Client: Which surface of the target does the binder cover?

Consultant: The target is a CRM domain-containing protein from Gammaproteobacteria, and the binder, an antibody Fv, covers a patch made of helices, strands and neighbouring loops. Every structure and binding outcome here is a computational prediction, and none comes from an assay.

Client: Here is the target: MQLAEKQKPSEKQKKYLRSLAHGRDPVVLLGARSTGDSGLSAAAVAEMEVALKAHELVKVRARVGSRDERNAMFASLAERTGSTLVQRIGNVGVFYRPHRDKPRIILPAE

And the starting Fv: VH: QVQLQESGPGLVKPSQTLSLTCSFSGFSFSSLVVIVGWIRQPSGKGLEWLAHIDTFDDKYYNPSLKSRLTISKDTSKNQVSLKITSVTAADTAVYFCAHSKGFIGGFDYWGQGTLVTVSS VL: DIQMTQSTSSLSASVGDRVTITCRASQSIFVALNWYQQKPGKAVKLLIYYASRLLSGVPSRFSGSGSGTDYTLTISSLQQEDFATYFCQQYSNRLRTFGQGTKLEIK

Here is the predicted structure of the unmutated complex.
């Protein structure tokens, strides 16, 4: 028996999350430090963890020089925080991680 | 330690432009997502948000006042400024500047406020 | 525009009472709500963000709850230092709207 403890949002649910995110402030900045391979520091991941725990739906802005670097940072951030990247527009990424027991954002039915 | 201090003219005549400056320390726009905002309070009344500016130089204004408001920042001086054009007696209030750390979403540090009186 | 309504402008209570202050939004704000405390001569203090998250250093007798359009601030056992004016404030649309405030006074 396989228990699905955390379900990724459907495309309908992602559309809802994107509409909700439009009104959210960006709260995390990536790439404010000197460049490295991925550019994703432990401090940035820690900031993201706090933001996801507080808000579940978090808008992130990247300040890096190339599209490939930005996309790699967003992918790494999603993986390291266990969040879903639900939108990417320019230098902005929107990440979703619901509270395990008491999600505050109520998604529409699939 | 985050600190903010407002400065303003004290007294302004009707129809003039009110200029306010927020000088701050203990944070900068260059390293974190922060917001600095302006809130006012007429005597005996509630708080009214006017405008804010963030690390990205994105600016947001109270829609009922937007045509009269201009917010800007000078990152090198650790200052944020607000201008309010065409003032009337209704603009008489204590004016606060306040800091918000991005992930909190609320104004967690406030200045002491500066009183501005609009009078002939 | 989003309106925030605190229907009670003034509330009288005694030390030790459980106090609830309410705030209603004109449309859903999706838990994007803060609570502030203001006392004369003191800096405005943020108590709660995201409807229920206590800021560090805020006493545990303060709690927040709500969703959609209806939100509450609760003080479980009122203390002398809690007599103040309390404001809610929404941030769901990149703008900020305060409620008009609820003054909590000694009975």
């Amino acid at each position: 028996m396989q228990l699905a403890e955390k379900q990724k949002p459907s495309e309908k649910q992602k559309k809802y999350l994107r509409s909700l995110a439009h009104g959210r402030d960006p709260v995390v900045l990536l790439g404010a430090r000197s460049t490295g391979d991925s550019g994703l520091s432990a401090a940035a991941v820690a900031e993201m963890e706090v933001a996801l725990k507080a808000h579940e739906l978090v808008k992130v802005r990247a300040r890096v020089g190339s599209r490939d670097e930005r996309n790699a940072m967003f992918a790494s951030l999603a993986e390291r925080t266990g969040s879903t990247l639900v939108q990417r527009i320019g230098n902005v990424g929107v990440f979703y991680r619901p509270h395990r027991d008491k999600p505050r954002i109520i998604l529409p039915a699939e | 330690q985050v600190q903010l201090q407002e400065s303003g003219p004290g007294l302004v005549k009707p129809s003039q432009t009110l200029s306010l400056t927020c000088s701050f320390s203990g944070f900068s726009f260059s390293s974190l997502v922060v917001i600095v905002g302006w809130i006012r309070q007429p005597s005996g009344k509630g708080l009214e948000w006017l405008a804010h500016i963030d690390t990205f130089d994105d600016k947001y204004y109270n829609p009922s006042l937007k045509s009269r408001l201009t917010i800007s920042k000078d990152t090198s001086k650790n200052q944020v400024s607000l201008k309010i054009t065409s003032v009337t007696a209704a603009d008489t209030a204590v004016y606060f500047c306040a800091h918000s750390k991005g992930f909190i979403g609320g104004f967690d540090y406030w200045g002491q406020g500066t009183l501005v009186t609009v009078s002939s | 525009d989003i309106q925030m309504t605190q229907s009670t402008s003034s509330l009288s209570a005694s030390v030790g009472d459980r106090v609830t202050i309410t705030c209603r939004a004109s449309q859903s704000i999706f838990v994007a709500l803060n609570w502030y405390q203001q006392k004369p001569g003191k800096a405005v203090k943020l108590l709660i963000y995201y409807a229920s998250r206590l800021l560090s250093g805020v006493p545990s007798r303060f709690s927040g709850s709500g969703s959609g359009t209806d939100y509450t601030l609760t003080i479980s056992s009122l203390q002398q230092e809690d007599f103040a004016t309390y404001f809610c404030q929404q941030y769901s649309n990149r703008l900020r709207t305060f409620g008009q405030g609820t003054k909590l006074e000694i009975k």

Consultant: I mark binder residues HC for heavy chain or LC for light chain; unmarked residues are the target's. Numbering runs sequentially along each chain. Each mutant is compared with the working design, the best so far.

Client: What does LC S52D do in CDR-L2?

Consultant: Computed binding goes up. The start has no reliable pose, whereas this mutant settles with LC Asp52 in a salt bridge to the target's Arg104. That charge pair plausibly anchors the light chain, and the mutant becomes the working design.

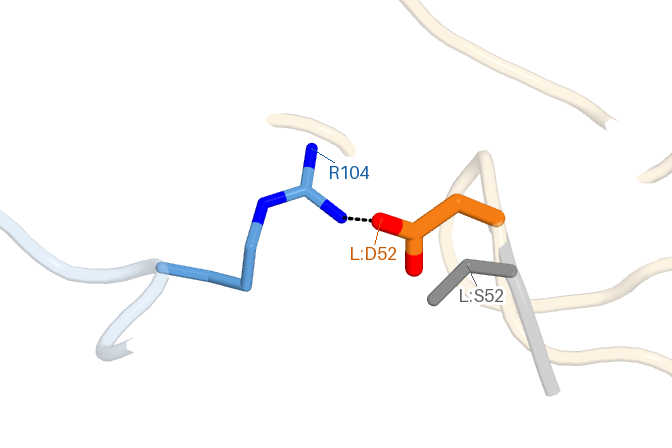
LC S52D near target Arg104, with the old side chain gray, the new one orange and the target blue. Here and below, any dashes link polar atoms that lie close in one sampled model; a bond that most other predictions lack is treated as absent in the text.

Client: What about HC L32S with LC S92D?

Consultant: It ranks far worse and is dropped. HC Leu32 in CDR-H1 only brushes Glu47, and LC Ser92 in CDR-L3 grazes Gly23. Such slight contacts don't explain why the mutant has no dependable pose.

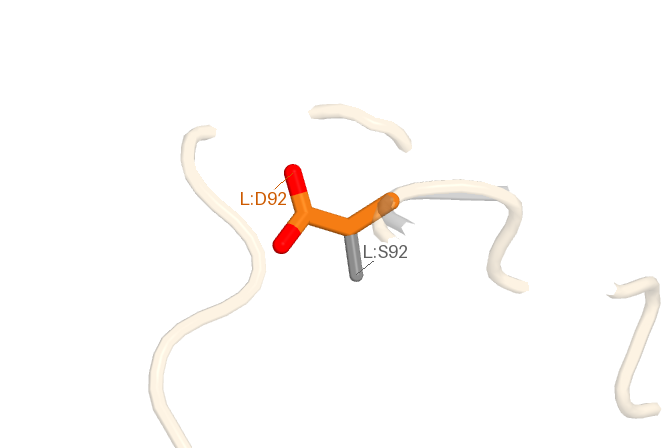
LC S92D laid onto the earlier design's pose, with no target residue close enough to draw.

Client: And HC L32K with LC N93L?

Consultant: Predicted binding is reduced, so neither is kept. A lysine might be expected to pair with Glu47, but no clear pose emerges to support that. LC Asn93 only skims Gly23 beforehand, and either substitution could be responsible.

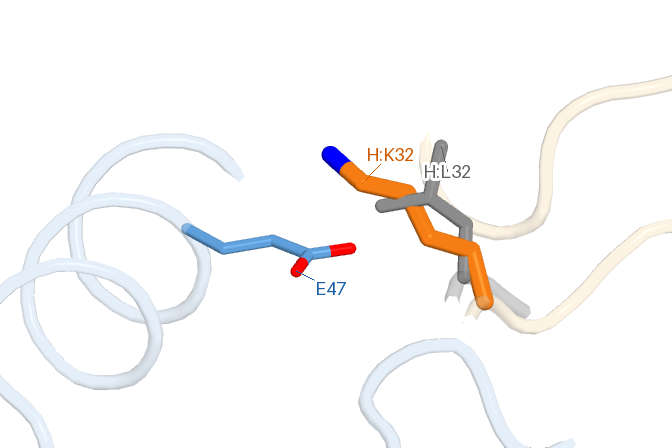
HC L32K beside target Glu47.

Client: How do HC T55S and D58Y fare in CDR-H2?

Consultant: The modelled interaction gets much weaker, and the working design stands. HC Thr55 lightly touches Leu29 and Arg63, while HC Asp58 forms a salt bridge with Arg61 on a target strand. Tyrosine cannot supply that charge, which may be why the pose becomes uncertain.

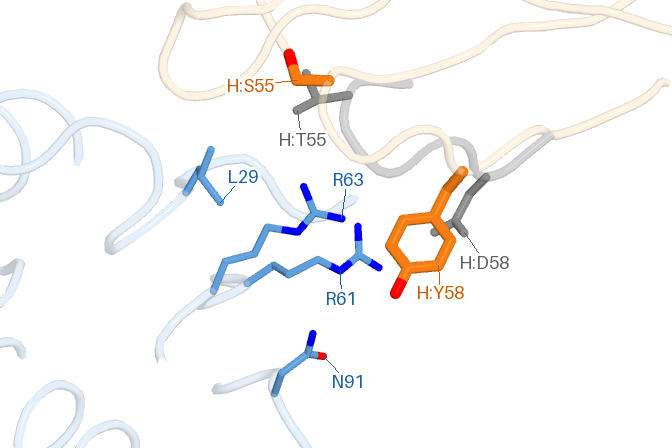
HC D58Y and T55S with target Leu29, Arg61 and Arg63.

Client: What happens with LC Y49R, in the framework?

Consultant: Predicted binding is essentially unchanged, and the substitution is left out. The tyrosine lies against His55; the arginine instead pairs with Glu47, and the pose shifts. CDR-H1 gains backbone hydrogen bonds and packing with target Arg33, but HC Val33 leaves Val27 and Val28, and HC Phe56 leaves Pro26. The gains and losses seem to cancel.

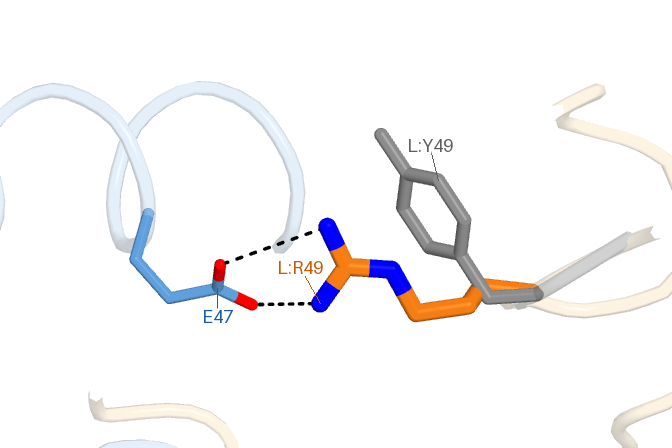
LC Y49R with target Glu47, the old binder laid onto the new pose.

Client: And HC S31T with HC K101R?

Consultant: This mutant ranks better, and both carry forward. Neither old residue has a steady target contact. HC Thr31 now grazes Leu29, Ala32 and Arg33, while HC Arg101 in CDR-H3 has no lasting partner in this model, so the contacts explain little of the gain.

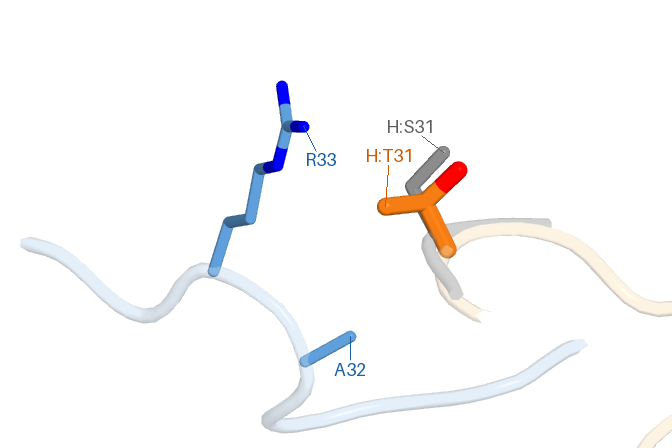
HC S31T near target Ala32 and Arg33.

Client: What does HC V33F do?

Consultant: Computed binding goes down sharply, so valine stays. It nestles against Val27, Val28 and Leu29, a hydrophobic stretch running from loop into strand. Phenylalanine is hydrophobic too, but probably too large for the space, and the binder cannot be placed reliably.

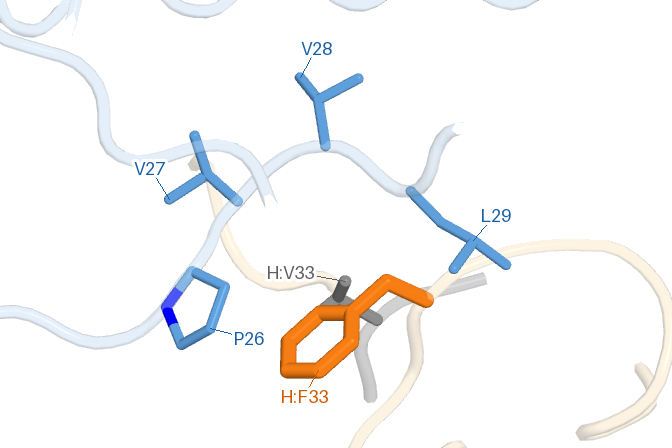
HC V33F with target Pro26, Val27, Val28 and Leu29.

Client: How about LC V31G, R53K and R94I together?

Consultant: The predicted effect is strongly negative, and none is kept. LC Val31 rests on Arg104, LC Arg53 hydrogen-bonds to His99 and the Lys53 backbone, and LC Arg94 meets Gly23 backbone to backbone. Both arginines sit near positive target residues, but any relief from repulsion seems outweighed by disturbing three contact points, and no firm pose remains.

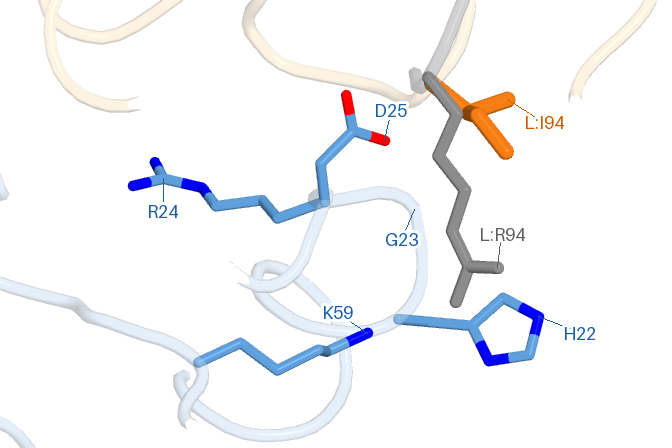
LC R94I near target Gly23, Arg24, Asp25 and Lys59.

Client: And HC L32E with HC T55L?

Consultant: The pair ranks far worse and is set aside. The old residues only brush Glu47 and Arg63, respectively. The new glutamate could repel Glu47, though with an unsettled pose and two substitutions that remains a guess.

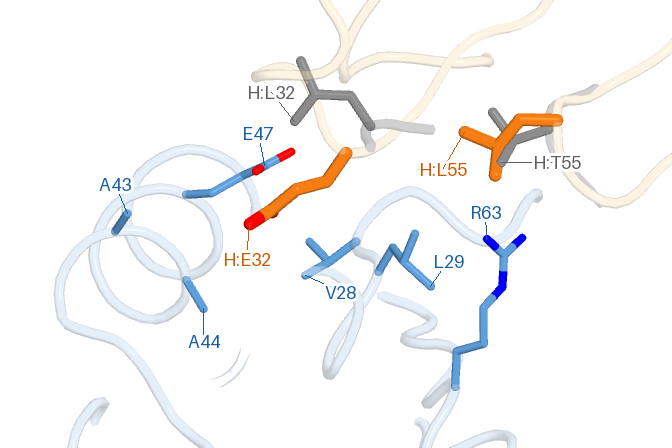
HC L32E and T55L laid onto the earlier pose, near target Leu29, Glu47 and Arg63.

Client: What comes of LC Y50L with LC S92H?

Consultant: The modelled interaction gets weaker, so the working design holds. LC Tyr50 packs against Ala54, His55 and Arg104, and hydrogen-bonds to Glu56 and the His55 backbone. Leucine retains the packing against Ala54 and His55 and makes a backbone hydrogen bond to Arg104, but loses both tyrosine bonds, and LC Tyr91 comes off His55. LC His92 grazes Gly23 and Arg24 just as serine does, making the tyrosine the likelier loss.

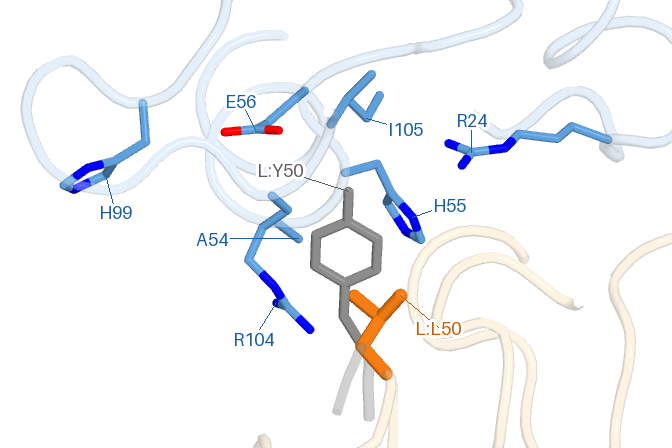
LC Y50L among target Ala54, His55, Glu56 and Arg104.

Client: What if HC V33F comes with LC F30S and S92Y?

Consultant: Predicted binding is greatly reduced, and all three are discarded. Serine gives up the hydrophobic contact of LC Phe30 with Leu20 on a target helix, and no trustworthy pose results. HC V33F is very damaging alone, however, so this says little about its companions.

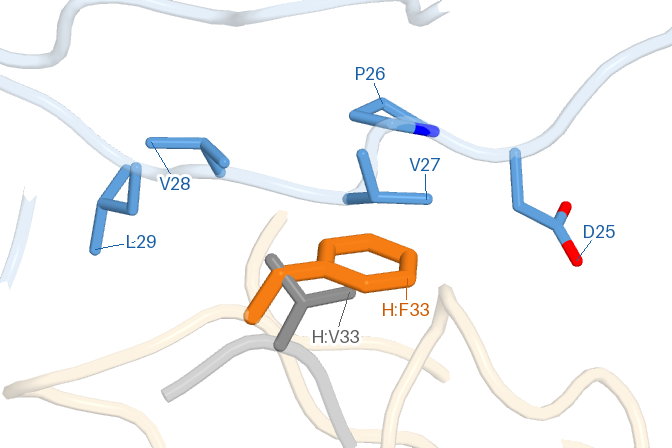
HC V33F beside target Asp25 through Leu29.

Client: And LC I29V, R53Q and N93G?

Consultant: Computed binding goes down steeply, and none carries forward. LC Ile29 has no steady target contact and LC Asn93 hardly any, whereas LC Arg53 bonds to Lys53 and His99. The pose may become uncertain because glutamine misses those bonds, or because the other substitutions alter loop shape.

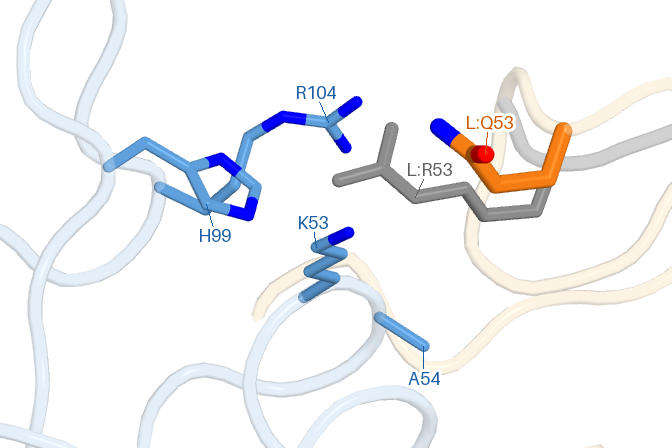
LC R53Q with target Lys53, Ala54, His99 and Arg104.

Client: How does LC V31G with R94T compare?

Consultant: It ranks far worse and is not retained. Glycine removes the side chain lying against Arg104, and branched threonine may disturb the backbone contact with Gly23. The mutant has no clear pose, and the two effects cannot be separated.

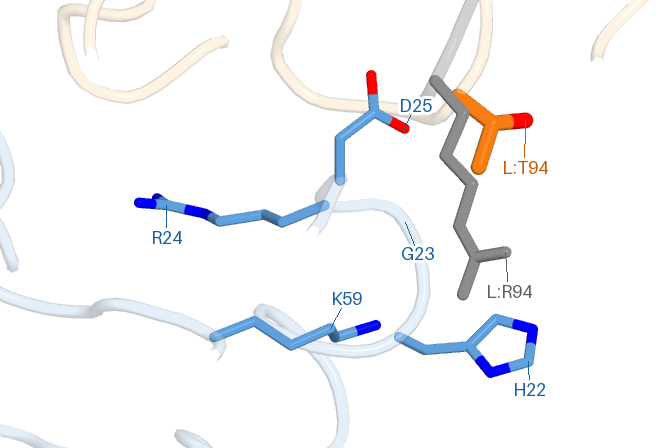
LC R94T near target Gly23, Asp25 and Lys59.

Client: What about HC F103A with LC D52W and R94H?

Consultant: The modelled interaction gets stronger, and all three enter the working design. HC Ala103 keeps the phenylalanine's contacts with Val50, Ala51 and His55 and adds Glu47. LC Trp52 trades the salt bridge for packing against His99 and Arg104. LC His94 still holds Gly23, adds packing against Arg24 and Asp25, hydrogen-bonds to Asp25, and removes a like charge near Lys59.

Elsewhere, HC Leu32 settles onto Glu47, the HC Ile104 backbone bonds to His55, and LC Arg53 no longer crowds Arg104. The small alanine may let CDR-H3 sit closer to the helix, but no single substitution can take the credit.

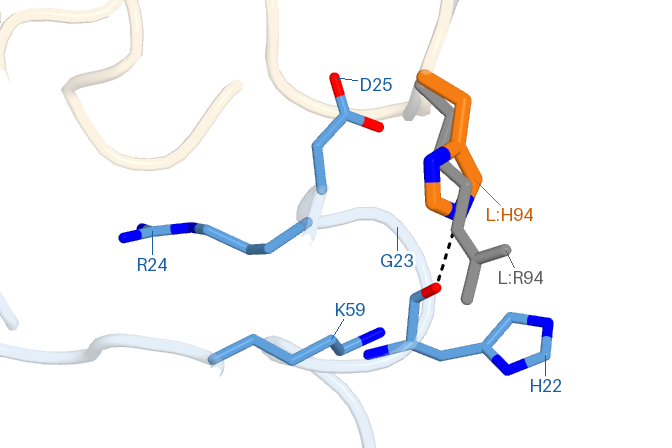
LC R94H with target Gly23, Arg24, Asp25 and Lys59.

Client: And HC L32F and R101Q with LC N93D?

Consultant: The predicted effect is heavily negative, so they are dropped. In the working design, HC Arg101 now forms a salt bridge with Glu47, which HC Leu32 also touches; LC Asn93 remains marginal. Losing the charge and adding bulk nearby could both unsettle the pose.

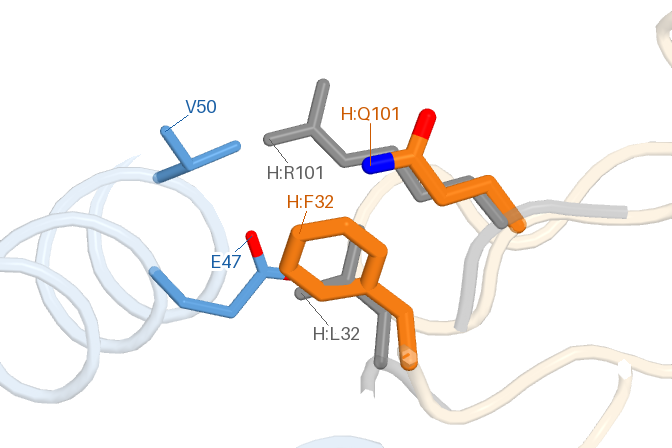
HC L32F and R101Q near target Glu47 and Val50.

Client: What does LC Y50R do alone?

Consultant: Computed binding goes down a long way, and tyrosine stays. Its ring and hydroxyl engage Ala54, His55, Glu56 and Arg104, while the mutant has no reliable placement. As with leucine, the missing ring probably matters, and arginine may also repel Arg104.

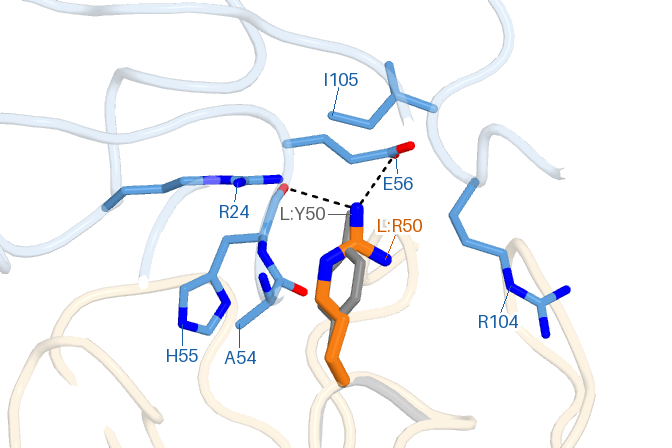
LC Y50R among target Arg24, His55, Glu56 and Arg104.

Client: How about LC V31D with W52D?

Consultant: Predicted binding is improved, and both are kept. Where valine and tryptophan simply pack against Arg104, both aspartates pack and form salt bridges with it, which likely suits its positive charge better. LC Asp52 gives up the His99 contact but makes a backbone hydrogen bond to Lys102. LC Tyr50 switches a hydrogen bond from Glu56 to Arg24, LC Arg53 gains Ala54, and LC His94 loses its backbone bond to Gly23.

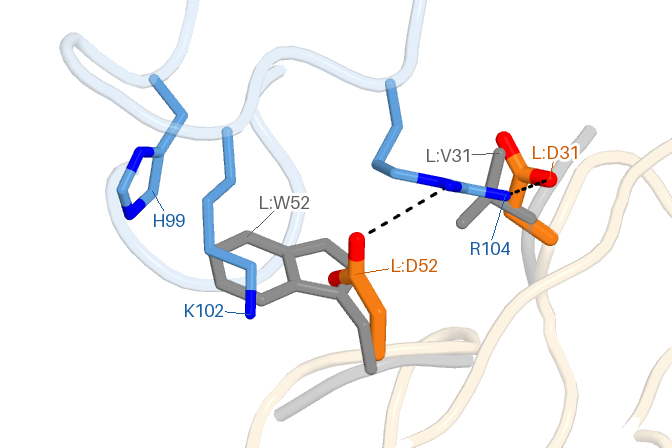
LC W52D and V31D with target His99, Lys102 and Arg104.

Client: And HC G102Y in CDR-H3?

Consultant: The modelled interaction gets far weaker, so glycine remains. It only skims Val27, yet tyrosine leaves no convincing pose. There may be no room for a ring, or the loop may need glycine's flexible backbone.

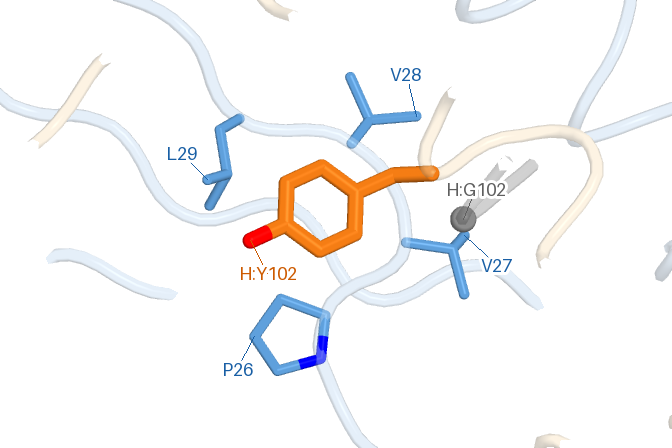
HC G102Y beside target Pro26 through Leu29.

Client: Which design ranks best overall?

Consultant: The one carrying HC S31T, K101R and F103A with LC V31D, S52D and R94H. It ranks far better than the start, with a confidently predicted interface.

Its sequence is: VH: QVQLQESGPGLVKPSQTLSLTCSFSGFSFSTLVVIVGWIRQPSGKGLEWLAHIDTFDDKYYNPSLKSRLTISKDTSKNQVSLKITSVTAADTAVYFCAHSRGAIGGFDYWGQGTLVTVSS VL: DIQMTQSTSSLSASVGDRVTITCRASQSIFDALNWYQQKPGKAVKLLIYYADRLLSGVPSRFSGSGSGTDYTLTISSLQQEDFATYFCQQYSNHLRTFGQGTKLEIK

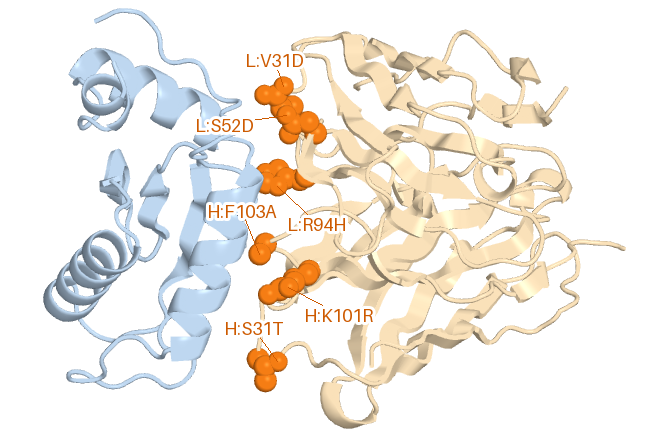
The whole final complex, with the target pale blue, the binder pale orange and side chains that differ from the start as orange spheres.

Client: So what does this target want from a binder?

Consultant: The predictions favor matched charges: LC Asp31 and LC Asp52 around Arg104, HC Asp58 at Arg61, HC Arg101 at Glu47, and LC Arg96 at Asp25, where LC His94 adds a hydrogen bond. They favor compact, hydrophobic HC Val33 against Val27 through Leu29, with HC Phe56 alongside and LC Phe30 on Leu20. Around His55, the best model places the rings of LC Tyr50 and LC Tyr91, plus backbone bonds from small HC Ala103 and its neighbour HC Ile104.

The clearest things to avoid are bulky rings at HC 33 or HC 102 and arginine at LC 50. Replacing HC Leu32, HC Asp58 or LC Arg53, or putting glycine at LC 31, also looks unfavorable for predicted binding, though that evidence comes only from combined substitutions.